The starting design is an 89-residue minibinder that lays its first strand alongside the N-terminal strand of a bacterial phosphopantetheine-binding protein.

Target: MNFFFFLYEAPKGEVEELLAKHWCELLGIEQVSRNDSFFMLGGNSLLAVRLVSRLRSAGYTLGLQDIFASPCLVDMAKACHKAQEILEIPANVITAETVKITPEMLPLASMT

Starting design: SPSKEFFAIMKFSSEKEIERFFKLLRERVKGNKFFEKLAKGDFKIRKVGPDEYIVRGRFIVKEKELKEIEKFGEIMKKIFEEVKKEFAQ

The two are predicted to dock like this:
Amino acid sequence: MNFFFFLYEAPKGEVEELLAKHWCELLGIEQVSRNDSFFMLGGNSLLAVRLVSRLRSAGYTLGLQDIFASPCLVDMAKACHKAQEILEIPANVITAETVKITPEMLPLASMT
Amino acid sequence: SPSKEFFAIMKFSSEKEIERFFKLLRERVKGNKFFEKLAKGDFKIRKVGPDEYIVRGRFIVKEKELKEIEKFGEIMKKIFEEVKKEFAQ
Repeated sequence: MNFFFFLYEAPKGEVEELLAKHWCELLGIEQVSRNDSFFMLGGNSLLAVRLVSRLRSAGYTLGLQDIFASPCLVDMAKACHKAQEILEIPANVITAETVKITPEMLPLASMT
Repeated sequence: SPSKEFFAIMKFSSEKEIERFFKLLRERVKGNKFFEKLAKGDFKIRKVGPDEYIVRGRFIVKEKELKEIEKFGEIMKKIFEEVKKEFAQ
């Protein structure tokens, strides 16, 4: 568990590359292999919470328990999923990052 | 493909463990020019907690050297295990 020796394999695919980017930023390192472990690289529970938050902001969900169960980049990517495409948008909650939705654009429930 | 890139990652509890590891590594590889080159290679040490150090070694080798790099990896693993056992006592 505390010793690893492996051939470097670059992250492959959108999710692995996204994870690698955030791992590098959170851990203060320049690159990660798809076989690296988040905790072997110096991750901890605080950084895991931050990782979940960053992925959510990027439109992806990853459970905190999934990070501990699947700490290797490639396996963590398999547990990481795109957020739901359809959103319930209350009239009083509209942001610049959420495409502004008006009654003319979608058949939303109830215009009275 | 003419070259391959390998990584070693080791977690130590103290600088003394790290010093012991590299002392034993240099002794164990003495007389093998290829291993001596690797033992002087690109190792980076990061302190990530009060009793937590991460040592990451990066090794670039040619495809014809794959069997030798695997042997070097096994040497490092054995030394790592010896150091951990020594400091656990």

Binder Glu5, Phe7, Ile9 and Lys11 make backbone hydrogen bonds with target Tyr8, Phe6, Phe4 and Asn2, respectively. The binder's third helix covers target Phe3 and Phe5, while its second and third strands reach the region from target Ile29 to Gly42. Every structure and binding outcome here is computed, and none has been measured.

## Variant 1: S1D

Introduce S1D and what you get is no real shift in predicted binding. Position 1 is in a loop at the binder's N-terminus, where neither serine nor aspartate keeps steady contact with the target. The starting design remains the working design.

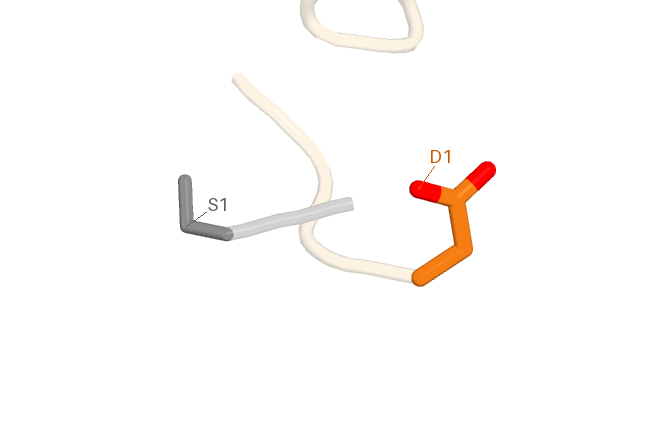
S1D, with the old binder overlaid on the new pose and no target residue near enough to draw; close-ups show the old side chain in gray, the new in orange and target residues in blue. The close-ups each come from a single predicted structure, whose polar contacts are dashed; a bond that most other predictions lack is treated as absent in the text.

## Variant 2: K11Y

The modelled interaction between the target and the K11Y variant suffers. Lys11, in the first strand, touches target Asn2 and Met40 and hydrogen bonds to the backbone of target Phe39. Tyrosine keeps the strand pairing but trades Met40 and Phe39 for contact with target Phe4 and bonds to the backbone of target Leu41 and Gly42.

Elsewhere, binder Lys44 meets target Glu30, but binder Ile9 loses target Met40 and binder Arg56 loses its salt bridge to target Asp36. Accommodating the ring may disturb more than it adds, and Lys11 stays.

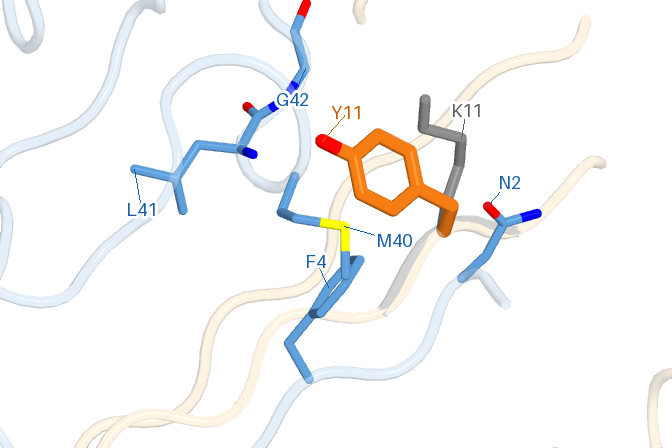
K11Y near target Asn2, Phe4, Met40, Leu41 and Gly42, with the old binder overlaid on the new pose.

## Variant 3: F80Q

So, F80Q versus the working design: they are predicted to bind about the same. Phe80, in the third helix, rests against target Asn2 and Phe3. Glutamine gives up Phe3 but hydrogen bonds to the Asn2 backbone, plausibly an even trade. The mutation is not kept.

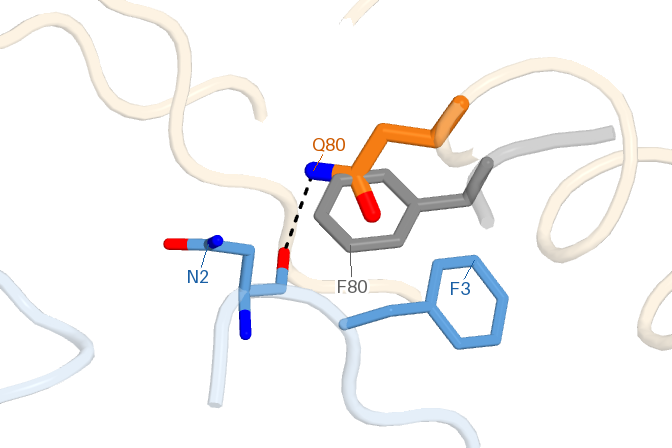
F80Q beside target Asn2 and Phe3.

## Variant 4: F6E

The F6E variant is predicted to bind less avidly than the working design. Binder Phe6, in the first strand, lies against target Phe5, Phe6 and Leu7. Glutamate still reaches Phe5 and Leu7 and adds a hydrogen bond to the Leu7 backbone, but loses target Phe6. A carboxylate is costly to shield from water and probably a poor substitute for a ring on this greasy surface, so phenylalanine stays.

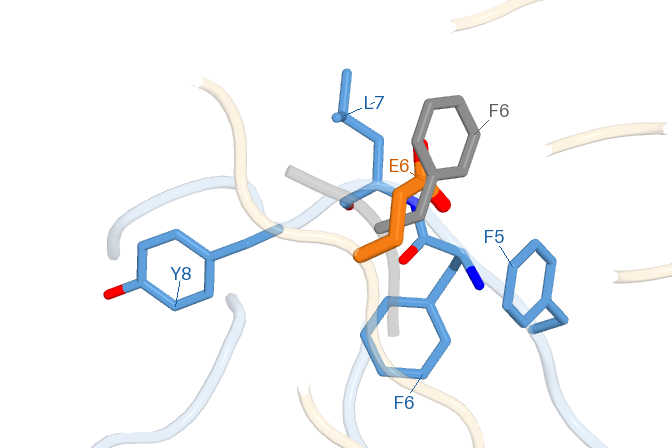
F6E with target Phe5, Phe6, Leu7 and Tyr8.

## Variant 5: I9D

Introduce I9D and the models give you an improvement in binding. Ile9, in the first strand, pairs with target Phe4 through the backbone and touches target Phe6 and Met40. Aspartate keeps the pairing, drops both hydrophobic contacts and puts a negative charge near target Asp36.

You would normally count those changes against it, and the contacts don't explain the gain. I9D becomes the working design.

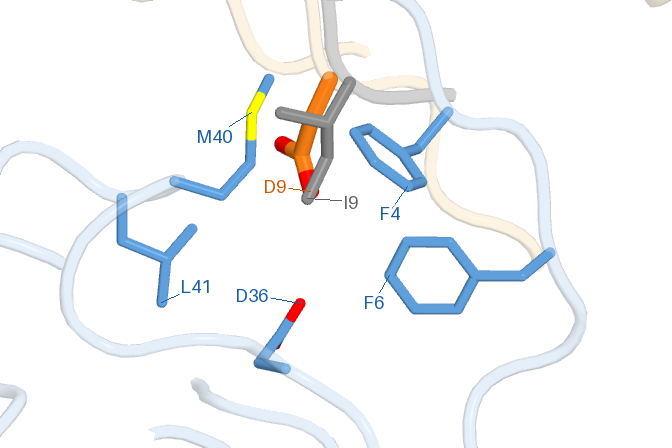
I9D among target Phe4, Phe6, Asp36, Met40 and Leu41.

## Variant 6: D9W

The predicted interaction with the D9W variant suffers badly. Tryptophan keeps the backbone bond to target Phe4, touches target Phe6 and Leu41, and replaces the like-charge encounter with a hydrogen bond to target Asp36. However, binder Lys11 loses its hold on target Phe39 and Met40. The indole may be too large to fit without displacing its neighbors. Asp9 stays.

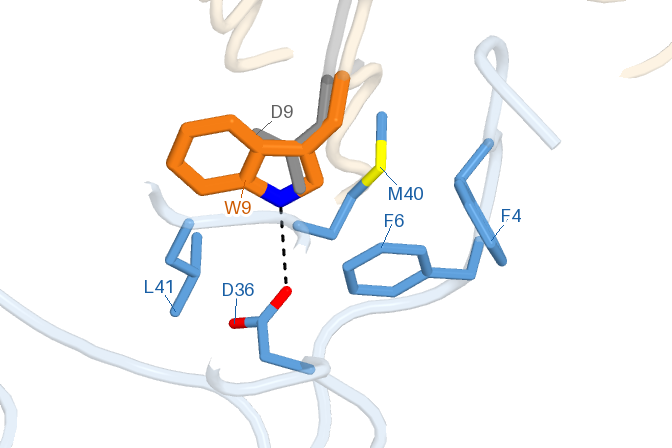
D9W among target Phe4, Phe6, Asp36, Met40 and Leu41.

## Variant 7: K11R

Set K11R against the working design and predicted binding is much the same. Arginine preserves the pairing with target Asn2 and the bond to the backbone of target Phe39, and it hydrogen bonds to the backbone of target Met40 instead of leaning on that residue. Both side chains are long, flexible donors, so the similar result makes sense. Lys11 is retained.

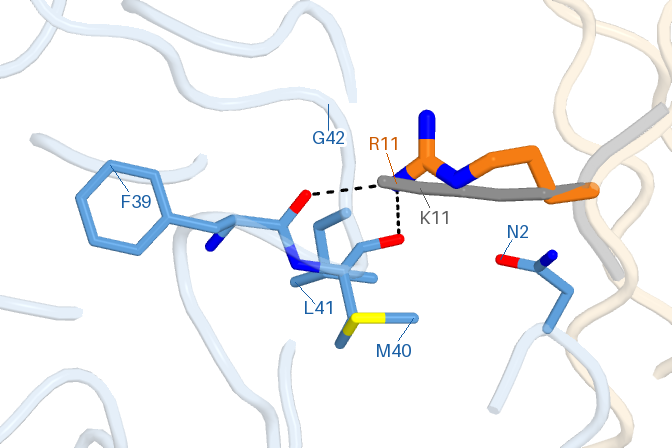
K11R with target Asn2, Phe39, Met40, Leu41 and Gly42.

## Variant 8: K11P

The K11P variant is expected to bind less avidly than the working design. Proline touches target Met1 and Asn2, but the backbone bond to Asn2 is gone, as are the contacts with target Phe39 and Met40. Proline has no amide hydrogen and restricts the backbone, so it probably frays this end of the strand pairing. It is not kept.

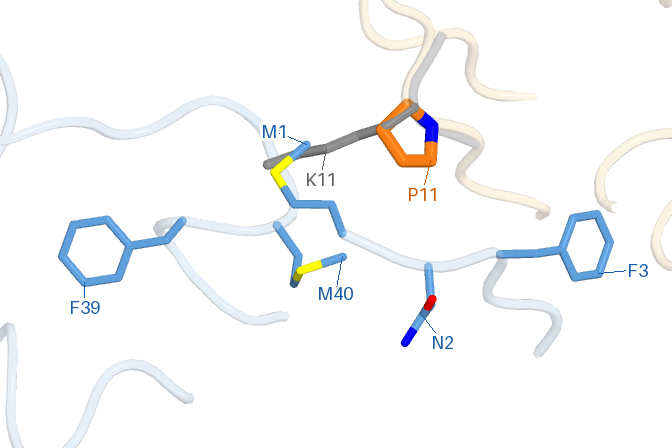
K11P with target Met1, Asn2, Phe3, Phe39 and Met40.

## Variant 9: R56V

With R56V, what you get is a steep decline in predicted binding. From the third strand, Arg56 hydrogen bonds to the backbone of target Gln31 and forms a salt bridge with target Asp36. Valine is short and nonpolar, and makes no lasting contact.

The losses spread: binder Phe7, Ala8 and Arg46 let go of target Gln31, Phe5 and Ile29, respectively. This suggests that Arg56 helps seat the surrounding interface, and it stays.

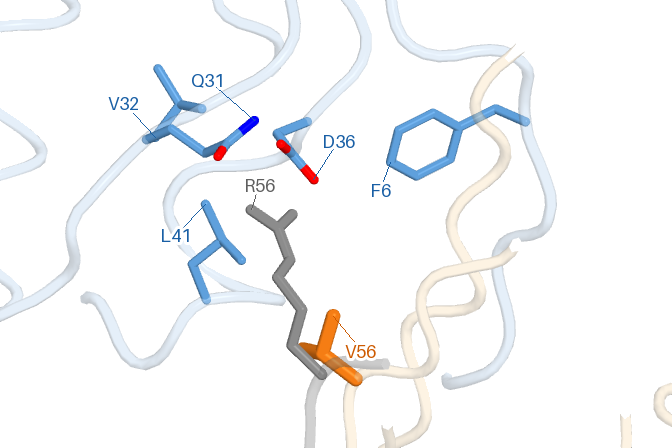
R56V with target Phe6, Gln31, Val32, Asp36 and Leu41.

## Variant 10: R46I

The computed interaction with the R46I variant suffers heavily. In the working design, Arg46 reaches from the second strand to hydrogen bond with the backbones of target Leu27 and Leu41, while lying against target Ile29. Isoleucine keeps only the Ile29 contact, and binder Val48 also comes away from target Gly42. The guanidinium's bonds to the target backbone appear to be what counts here, so Arg46 stays.

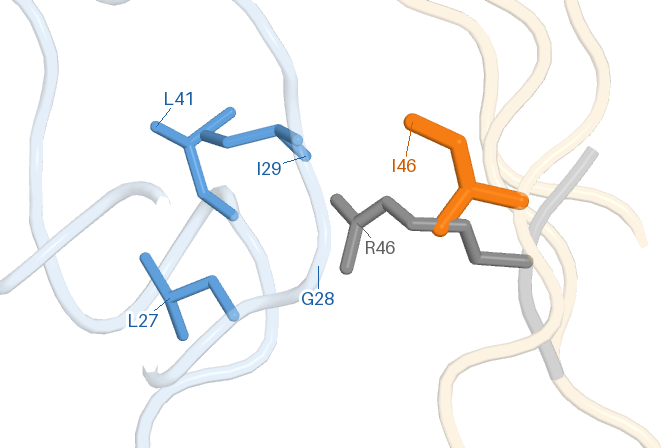
R46I with target Leu27, Gly28, Ile29 and Leu41.

## Variant 11: K11N

So, K11N versus the working design: the predictions come out about level. Asparagine maintains the backbone pairing with target Asn2 but no longer reaches target Phe39 or Met40, while binder Phe80 and Lys84 pick up target Met1. Lysine's side-chain contacts therefore look replaceable, provided the pairing survives and the neighbors are not disrupted. The working design is unchanged.

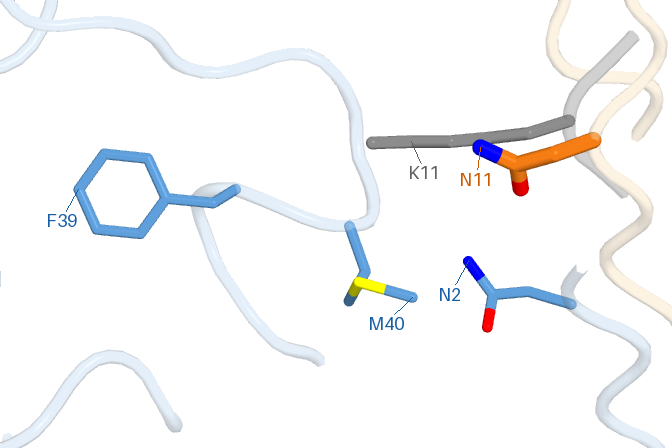
K11N with target Asn2, Phe39 and Met40.

## Variant 12: F6Y

The F6Y variant is predicted to bind about as well as the working design. Tyrosine covers target Phe5, Phe6 and Leu7 just as phenylalanine does. Taken with F6E, this suggests that the ring is the useful feature and that an added hydroxyl is tolerated. The binder keeps Phe6.

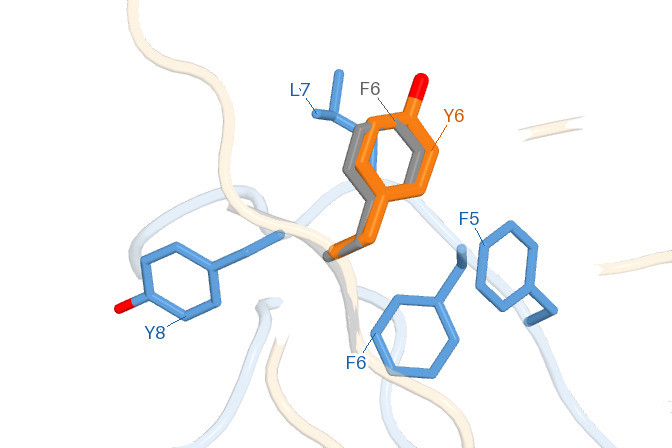
F6Y with target Phe5, Phe6, Leu7 and Tyr8.

## Variant 13: M10F

Introduce M10F and there is no appreciable shift in modelled binding. Met10, in the first strand, sits against target Phe3, and phenylalanine does the same. The ring finds no additional partner, and the mutation is not carried forward.

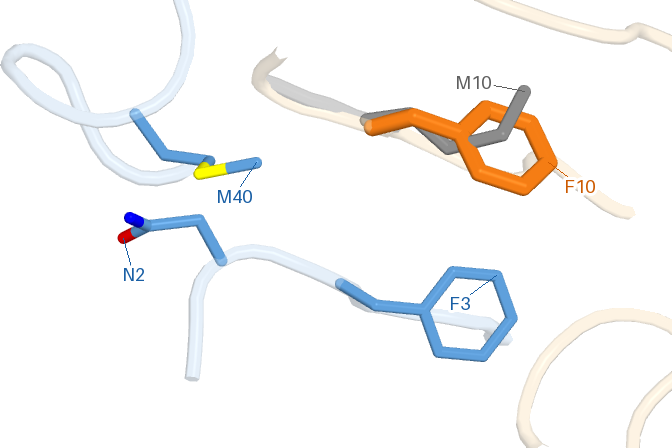
M10F near target Asn2, Phe3 and Met40.

## Variant 14: D9Y

The predicted interaction between the target and the D9Y variant suffers. Tyrosine keeps the pairing with target Phe4 and, unlike aspartate, fits against target Phe6, Asp36, Met40 and Leu41. Meanwhile, binder Arg56 loses both its bond to target Gln31 and its salt bridge to target Asp36.

As with tryptophan, a large ring gains local contacts while a neighbor loses its own. Crowding is a reasonable inference, and could also be why aspartate outdoes the bulkier, branched isoleucine. Asp9 stays.

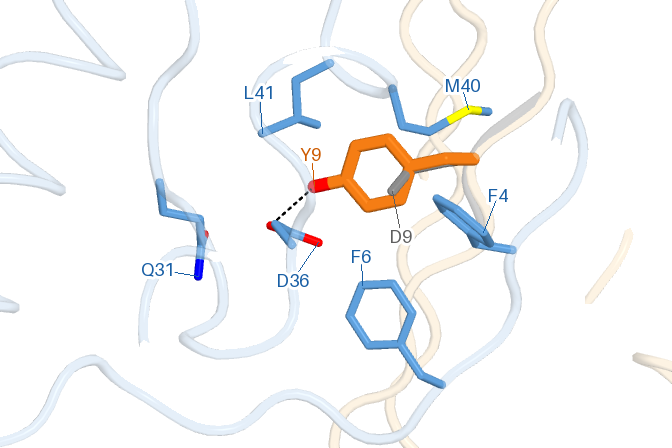
D9Y among target Phe4, Phe6, Gln31, Asp36, Met40 and Leu41.

## Variant 15: M76L

Compare M76L with the working design and they are predicted to bind about equally. From the third helix, both methionine and leucine touch target Phe3 and Phe5. Either medium-sized hydrophobic side chain seems to suit these rings, and Met76 is retained.

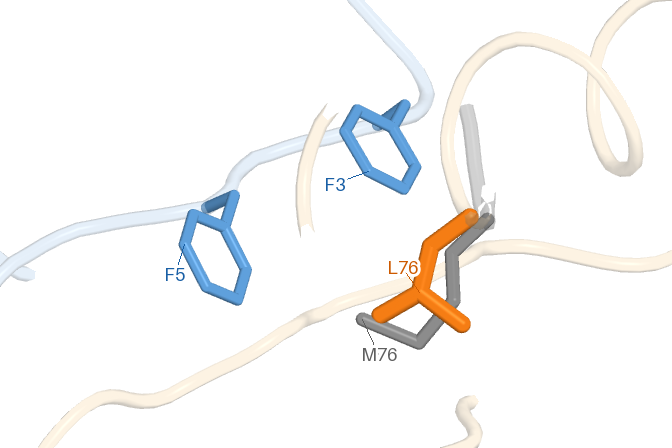
M76L against target Phe3 and Phe5.

## Variant 16: I69M

I69M is expected to bind about as avidly as the working design. Methionine takes over isoleucine's contact with target Phe5 from the third helix. Binder Ala8 and Phe59 lose touch with that ring at no evident cost, suggesting some latitude in how it is covered. Ile69 stays.

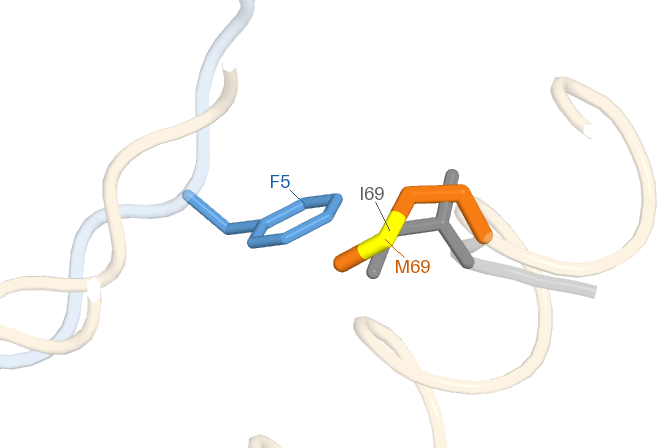
I69M against target Phe5.

## Variant 17: M10V

Put in M10V and predicted binding hardly moves. The shorter valine still reaches target Phe3, although binder Met76 loses target Phe5. With valine, methionine and phenylalanine performing alike, position 10 seems to accept a range of hydrophobic sizes. Methionine is kept.

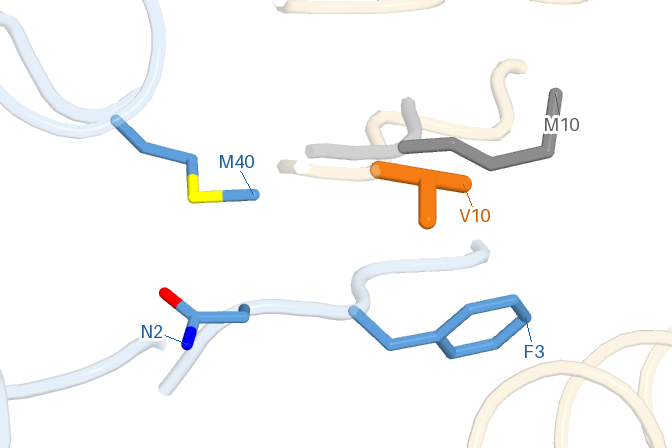
M10V near target Asn2, Phe3 and Met40.

## Variant 18: E5I

The modelled interaction between the target and the E5I variant benefits. Both glutamate and isoleucine at this first-strand position pair with the backbone of target Tyr8 and rest against that residue, so the contacts alone don't account for the difference. Isoleucine's branched side chain favors a strand conformation and offers a more hydrophobic face to the tyrosine ring, either of which could help. E5I joins I9D in the working design.

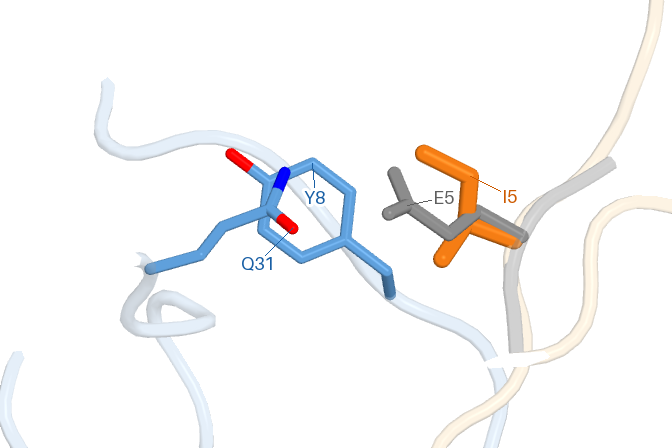
E5I with target Tyr8 and Gln31.

## Variant 19: I79V

So, I79V versus the working design: predicted binding is about the same. Position 79 is in the third helix, but neither isoleucine nor valine there stays in contact with the target. Removing a methyl group has little effect, and Ile79 remains.

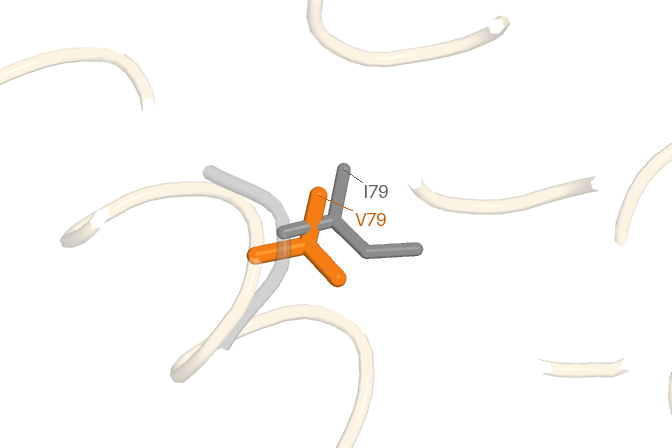
I79V, with no target residue close enough to be drawn.

## The resulting design

The best design overall is the starting sequence with I9D and E5I. It is predicted to bind far better than the start, with a confidently modelled interface.

Final design: SPSKIFFADMKFSSEKEIERFFKLLRERVKGNKFFEKLAKGDFKIRKVGPDEYIVRGRFIVKEKELKEIEKFGEIMKKIFEEVKKEFAQ

The strand pairing and the binder's Arg46 and Arg56 contacts persist. Binder Lys44 also forms a salt bridge with target Glu30, and binder Arg58 hydrogen bonds to target Gln31, though neither position was varied.

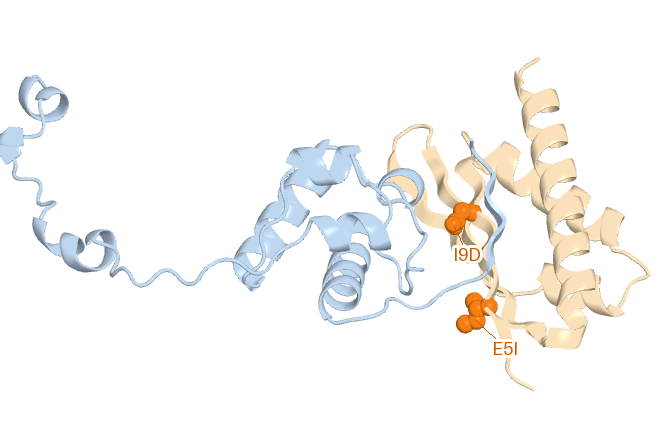
The final complex, with the target in pale blue, the binder in pale orange and the side chains changed by E5I and I9D as orange spheres.

## What this target wants

The predictions favor a binder strand paired with target Asn2 through Tyr8, supported by two arginines. Binder Arg46 bonds to the backbones of target Leu27 and Leu41, and binder Arg56 engages target Gln31 and Asp36. Replacing either with a short hydrophobic residue carries a large predicted penalty.

Along the binder strand, the models prefer isoleucine to glutamate at position 5, an aromatic ring to glutamate at 6, and aspartate to the larger residues tried at 9, despite the nearby target Asp36. Lysine, arginine and asparagine all serve at 11. Binder positions 10, 69 and 76 cover target Phe3 and Phe5 and accept each hydrophobic swap tried, while 80 also tolerates glutamine.

The choices to avoid, on these predictions, are proline at 11, which breaks the pairing there, and large rings at 9 or 11, whose new contacts come with losses at neighboring residues.